Biochemist: The target is interleukin-18, with this sequence: GYFGKLESKLSVIRNLNDQVLFIDQGNRPLFEDMTDSDSRDNAPRTIFIISMYKDSQPRGMAVTISVKSEKISTLSSENKIISFKEMNPPDNIKDTKSDIIFFQRSVPGHDNKMQFESSSYEGYFLASEKERDLFKLILKKEDELGDRSIMFTVQNED

The starting minibinder has this sequence: DEPLVFDDGSLDLNGAIRRLIAAVREQAARPEPDADELLRQVQSILAPFERQGANAAISVARISLKQELHEVEDPEVRAALLQKVDELSRSQ

The predicted pose of the binder on its target:
């Protein structure tokens, strides 16, 4: 069936280490420690457009996640690799299984914490992964309940 | 070598970021990295931005610099260089 876009919200997304999600000069999704002032000064690279689509699913609200720098890019899980692709969030989605669709839902027992499951890869979630001291946004198969690496806070900026 | 201040007085933030990244990479590749020298290089690159009071641009550049420092392989070098860069944040 068709999934029409209901609304979009501007958000700052943080991992549970309070690091702010942003895109770097090469459009890589990364996390960094930022004060509120730094987060504002680094906009729009720190502001994500979360577009919600019609149809509730048991796994959560179907969303796309986009960011504007010079152009709008939308988060993709194609081939289990997280990257931003240059495209606008679509007005309609024909299939809930899509590289750009994630199911957003609250973490059980934690209303203010969110997780994002790939619609294409069931059981795979957006996660922050530390490599040395660099934190990257990746797609990760959930291996244990309570995995903090797949949990985020989403702060509405409108 | 591109100028950081254009003829009209505007600032070249992307050029500054490229020079900051290069400075980190050059220091990290040295047999004996010098954190004080990196700090001086960063201060020199950002000086035109400070003179114009371009605080938002300085914040963008500082975040980019920290991201590059996180990628330094040697943990002792990484910690030493990050510590010096964090001193810039406290001087504001």
């Amino acid at each position: 069936g068709y999934f029409g876009k209901l609304e979009s919200k501007l958000s700052v997304i943080r991992n549970l280490n309070d690091q702010v999600l942003f895109i770097d000069q090469g459009n890589r999704p990364l996390f960094e420690d930022m004060t509120d002032s730094d987060s504002r000064d680094n906009a729009p690279r720190t502001i994500f457009i979360i577009s919600m689509y019609k149809d509730s699913q048991p796994r959560g609200m179907a969303v796309t996640i986009s960011v504007k720098s010079e152009k709008i890019s939308t988060l993709s899980s194609e081939n289990k690799i997280i990257s931003f692709k240059e495209m606008n969030p679509p007005d309609n989605i024909k299939d809930t299984k899509s590289d750009i669709i994630f199911f957003q839902r609250s973490v059980p027992g934690h209303d203010n914490k969110m997780q994002f499951e790939s619609s294409s890869y069931e059981g795979y979630f957006l996660a922050s992964e530390k490599e040395r001291d660099l934190f990257k946004l990746i797609l990760k198969k959930e291996d244990e309940l309570g995995d903090r690496s797949i949990m985020f806070t989403v702060q509405n900026e409108d | 070598d591109e100028p950081l201040v254009f003829d009209d007085g505007s600032l070249d933030l992307n050029g500054a970021i490229r020079r900051l990244i290069a400075a980190v990479r050059e220091q990290a590749a040295r047999p004996e990295p010098d954190a004080d020298e990196l700090l001086r290089q960063v201060q020199s690159i950002l000086a035109p931005f400070e003179r114009q009071g371009a605080n938002a641009a300085i914040s963008v550049a500082r975040i980019s610099l920290k991201q590059e420092l996180h990628e330094v392989e040697d943990p002792e070098v990484r910690a030493a260089l990050l510590q010096k860069v964090d001193e810039l944040s406290r001087s504001q």

Structural biologist: Every structure and effect on binding here comes from a computer model's assessment of the interface, rather than from measurement.

Biochemist: What does V60Q, in the binder's third helix, do?

Structural biologist: It is predicted to strengthen binding. V60 rests against target N42, and glutamine keeps that contact while adding a hydrogen bond to the backbone of target D41. Its longer, polar side chain probably suits a spot where valine has no hydrogen bond to offer. This variant becomes the template, the running best on which edits are made and judged.

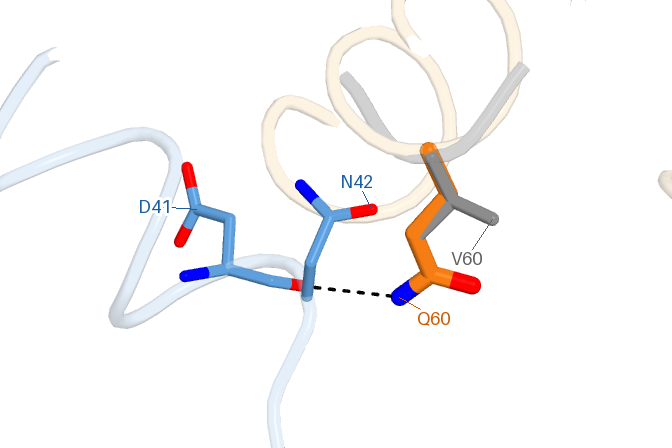
V60Q beside target D41 and N42, with the old side chain gray, the new one orange and target residues blue. Here and below, any dashes link polar atoms that lie close in one sampled model; the text goes by what most predictions agree on, which may be fewer bonds.

Biochemist: How about E73K, in a binder loop, with R78M in helix 4?

Structural biologist: Predicted binding is reduced. K73 lacks the glutamate's contact with target R132, and M78 touches target D133 without arginine's salt bridge. Binder E71 also loses its bridge to target R28, though binder I63 and K66 gain contacts. Both replacements plausibly spoil a charge match, but their effects can't be separated. The template stays.

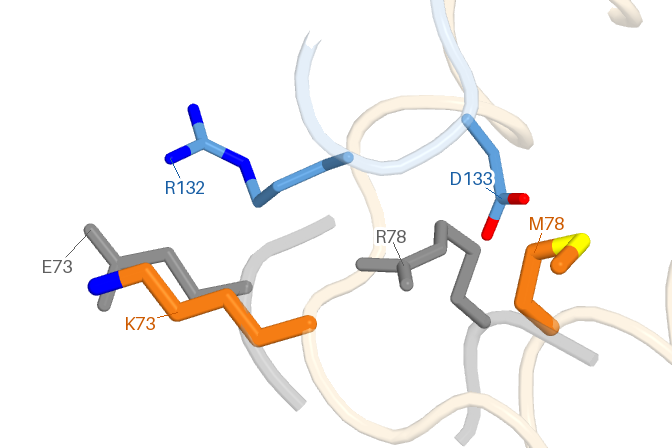
E73K and R78M with target R132 and D133.

Biochemist: What happens with Q60I?

Structural biologist: It is a poorer predicted binder, so Q60 stays. Like the original valine, isoleucine meets target N42 but cannot hydrogen bond to the backbone of target D41. That supports the idea that glutamine's polar tip matters more here than added bulk.

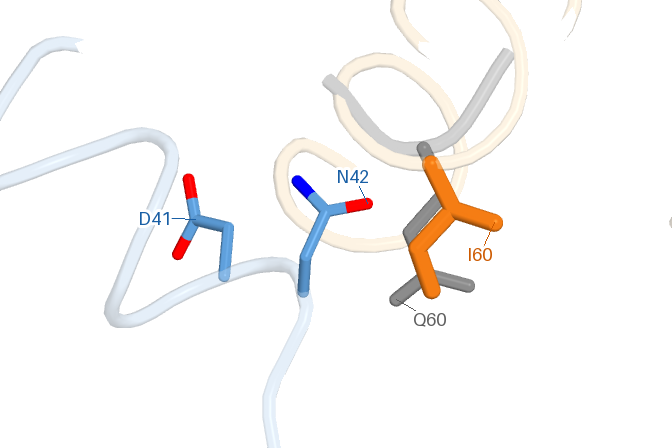
Q60I with target D41 and N42.

Biochemist: And D12N, in a loop, together with Q67T in helix 3?

Structural biologist: The pair is predicted to boost binding, and both enter the template. Binder position 12 has no consistent target contact before or after. Q67 lies against target F22 and hydrogen bonds to target E32 and the F31 backbone, whereas the shorter threonine only grazes target F22, L30, E32 and L134. Meanwhile, new hydrogen bonds involving the backbone link binder H70 to target D133 and binder E71 to target R132. A smaller residue may let the helix end settle differently, but neither replacement can be credited alone.

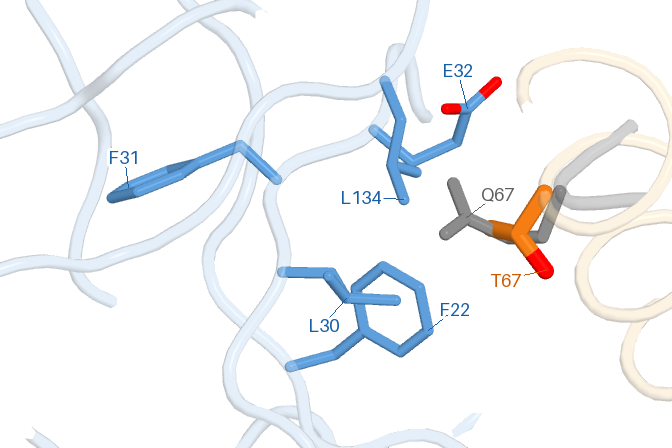
Q67T with target F22, L30, F31, E32 and L134.

Biochemist: What about V72I and E73Y, in the loop after helix 3?

Structural biologist: Predicted binding is essentially unchanged, and neither is kept. I72 skims target R132 as valine does, and Y73 leans on it as glutamate does. Salt bridges from binder R62 to target D38 and binder K66 to target E32 disappear, as does binder I63's contact with E32, so those interactions may be dispensable in this setting.

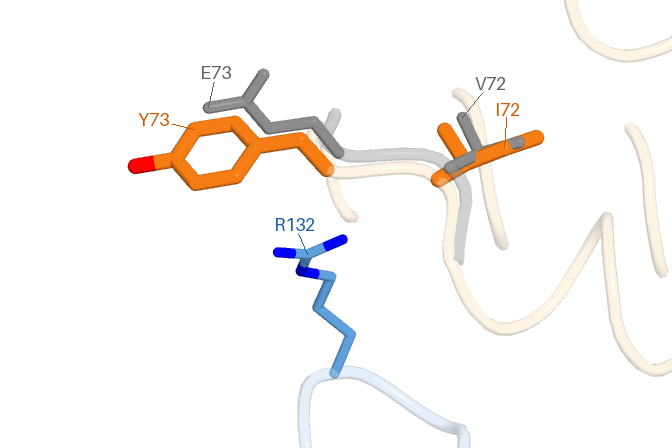
V72I and E73Y with target R132.

Biochemist: How does Q43R, in helix 2, fare?

Structural biologist: It is predicted to bind about as well as the template, which stays. Neither side chain engages the target consistently, so the added charge probably has no partner there.

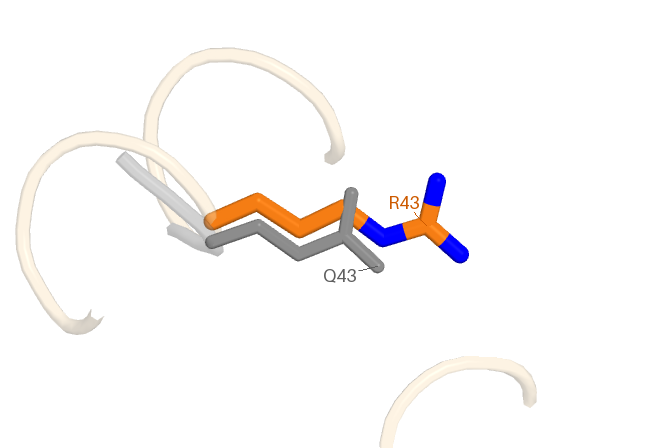
Q43R, with no target residue near enough to be drawn.

Biochemist: And S64A, in helix 3?

Structural biologist: Predicted binding again holds level. Serine's faint contact with target Q25 goes, along with binder I63's contact with target E32. The hydroxyl seems to contribute little in this template, which retains S64.

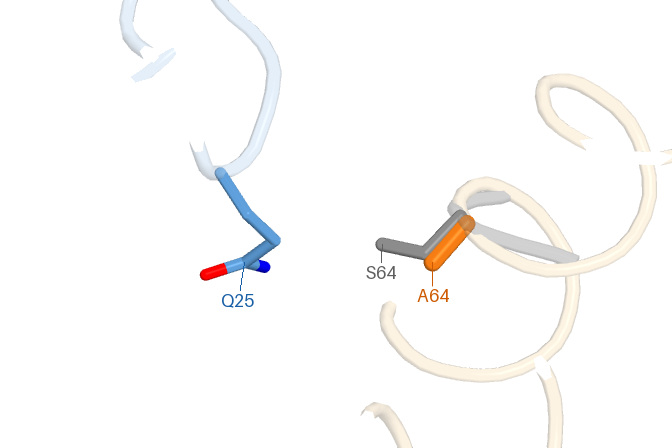
S64A with target Q25.

Biochemist: What comes of I63R with E71S, both in helix 3?

Structural biologist: This variant is predicted to bind far more weakly and is dropped. In the template, I63 nestles among target F22, E32, M34 and N42, while E71 forms a salt bridge with target R28 and contacts target R132 and L134. The variant cannot be placed reliably on the target, so its contacts are unknown. Forcing a charge into a partly hydrophobic site and removing a charge pair could each be costly.

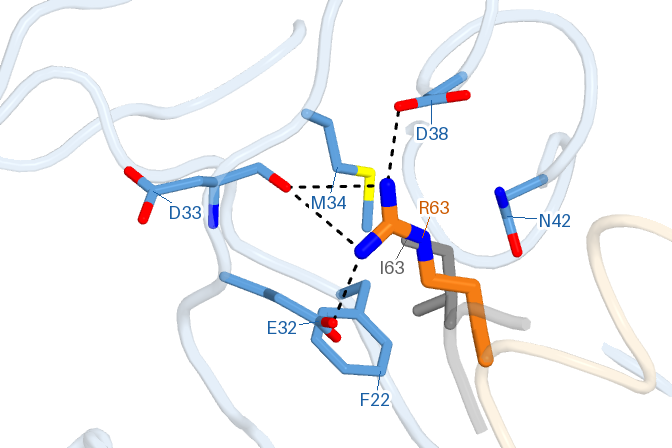
I63R with target F22, E32, D33, M34, D38 and N42.

Biochemist: How about H70K in helix 3 and R78H in helix 4?

Structural biologist: Together they are predicted to diminish binding, so the template stands. K70 trades histidine's hydrogen bond to target E32 for a salt bridge and stays against target D133 and L134, but loses the backbone hydrogen bond to D133. H78 gives up arginine's contact with target R132 and its bridge to D133, and binder K66 no longer lies snugly against E32. These losses may outweigh the new charge pair.

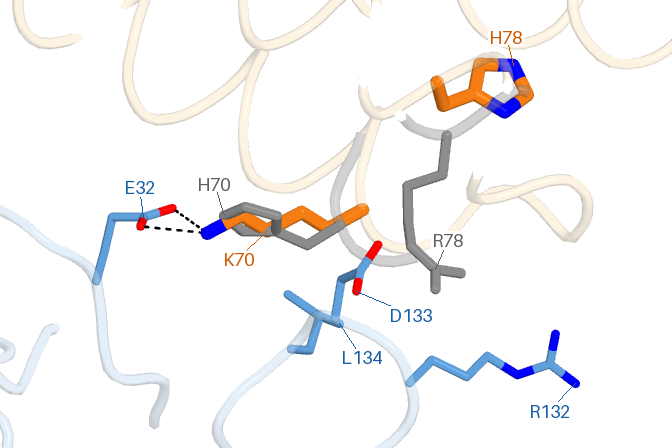
H70K and R78H with target E32, R132, D133 and L134.

Biochemist: What do I17A, in helix 1, and the loop replacement V72K do?

Structural biologist: They are predicted to weaken binding greatly, and neither is kept. Alanine loses isoleucine's contact with target Q25, and lysine loses valine's light touch on target R132. Binder I63 and K66 also disengage from target E32. Lost bulk at 17 or a positive charge near R132 could be responsible, but the pair doesn't tell us which.

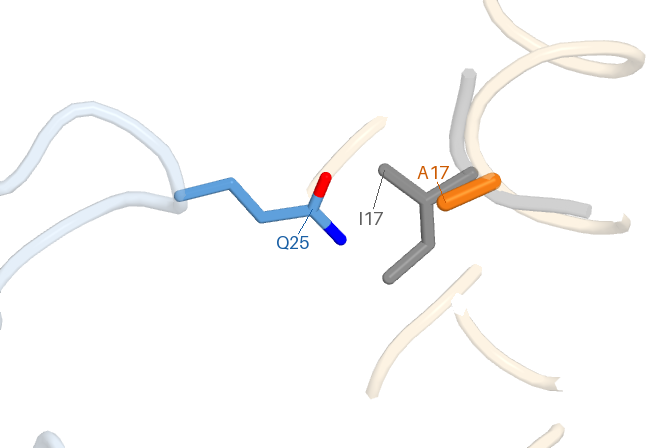
I17A with target Q25.

Biochemist: And I63L with H70R, along helix 3?

Structural biologist: This variant is predicted to bind more tightly and becomes the template. Leucine keeps isoleucine's target neighbors, F22, E32, M34 and N42. R70 exchanges histidine's hydrogen bonds for salt bridges to target E32 and D133, still resting on D133 and L134. Binder S64 gains a hydrogen bond to target Q25, while binder R62 loses its bridge to target D38 and binder E73 its contact with target R132. Arginine's broad, charged tip looks well suited to spanning the acidic residues, though leucine may contribute too.

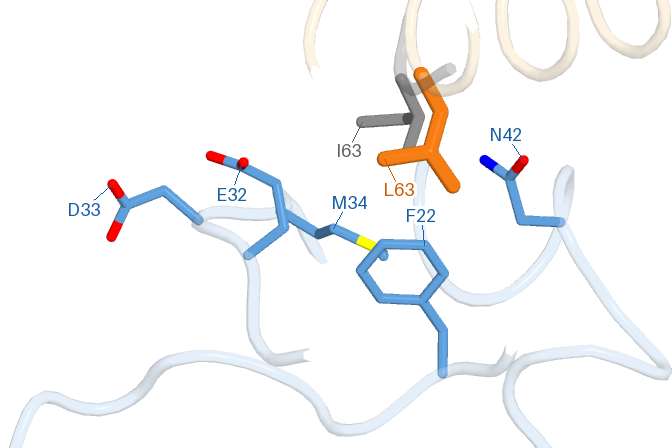
I63L with target F22, E32, D33, M34 and N42.

Biochemist: What about I17V with R70M?

Structural biologist: Predicted binding is sharply reduced, so the template stays. Methionine lies against target E32, D133 and L134 but cannot form salt bridges, and the smaller V17 only just reaches target Q25. Binder R78 also sits close to the like-charged target R132. Lost charge pairing is a likely cause, possibly compounded by the looser contact at 17.

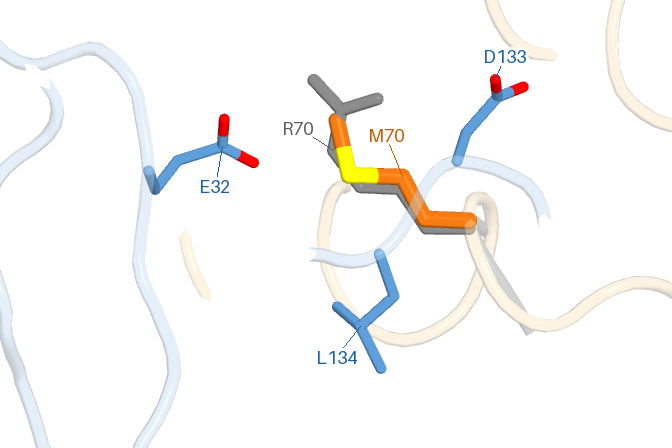
R70M with target E32, D133 and L134.

Biochemist: How does S59A, in helix 3, do alongside R70Q?

Structural biologist: That makes a much poorer predicted binder, which is set aside. A59 still touches target D41 but lacks serine's hydrogen bonds to target D38 and N42. Q70 hydrogen bonds to target E32 and contacts target D133 and L134, without the salt bridges. Binder S64 loses its bond to target Q25, and binder R78 again approaches target R132. A neutral amide may be an inadequate substitute for arginine, although the missing hydroxyl could also matter.

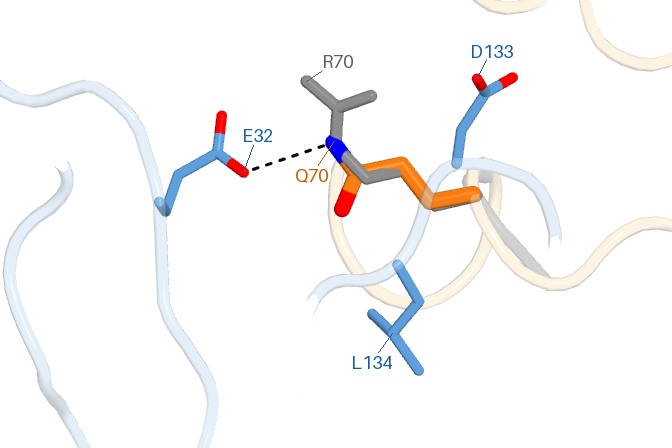
R70Q with target E32, D133 and L134.

Biochemist: And S64T with R70L?

Structural biologist: They are predicted to diminish binding substantially and aren't carried forward. Leucine keeps contact with target D133 and L134, but the bridges to target E32 and D133 vanish. Threonine merely brushes target Q25, where serine makes a hydrogen bond. Target R132 gains a salt bridge with binder E73 but also has binder R78's positive charge nearby. A hydrophobic residue at 70 probably leaves the acidic patch poorly matched.

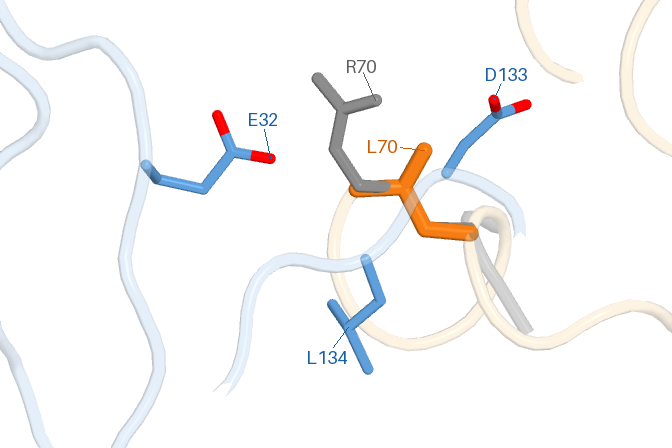
R70L with target E32, D133 and L134.

Biochemist: What happens with S59N and R70Y?

Structural biologist: The variant is predicted to bind much more weakly, and the template is retained. N59 hydrogen bonds to target D41 instead of D38 and N42. Of arginine's target partners, tyrosine keeps only L134. Binder R78 loses contact with target D133 and lies near target R132. The new hydrogen bond and aromatic ring apparently cannot make up for the lost polar interactions.

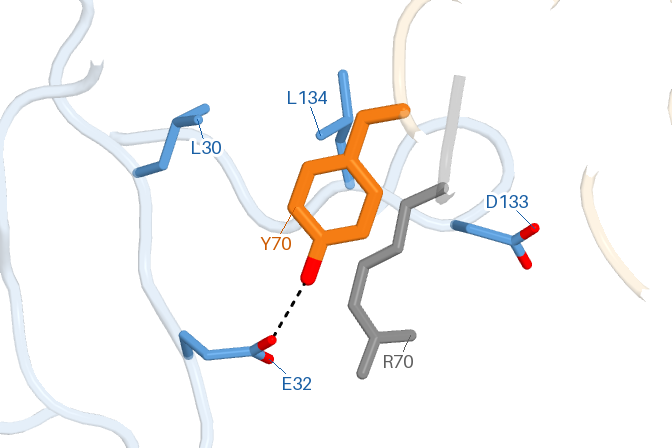
R70Y with target L30, E32, D133 and L134.

Biochemist: Which design comes out best overall?

Structural biologist: The one carrying D12N, V60Q, I63L, Q67T and H70R. It is a far better predicted binder than the start, with a confidently modelled interface.

Its sequence is: DEPLVFDDGSLNLNGAIRRLIAAVREQAARPEPDADELLRQVQSILAPFERQGANAAISQARLSLKTELREVEDPEVRAALLQKVDELSRSQ

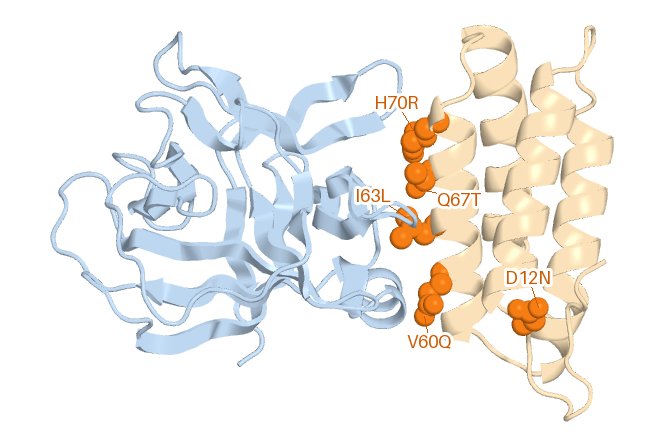
The final complex, with the target pale blue, the binder pale orange and side chains that differ from the start as orange spheres.

Biochemist: So what does this target want from a binder?

Structural biologist: The predictions favor an interface carried by helix 3, with a hydrophobic contact flanked by polar and charged ones. At binder position 63, they favor leucine or isoleucine against target F22 and M34. At 60, they favor glutamine reaching the backbone of target D41, the clearest preference because single replacements isolate it. At 59, they favor serine bonding to target D38 and N42, and at 70, arginine bridging target E32 and D133. Binder K66 and E71 complement target E32 and R28 respectively, while from other helices binder I17 meets target Q25 and binder R78 meets target D133.

The predictions disfavor a branched hydrophobic side chain at binder position 60. Less certainly, since the evidence comes from paired replacements, they argue against a neutral residue in place of R70 or R78, arginine at 63, lysine at 72 or 73, a smaller side chain at 17, and giving up S59 or E71.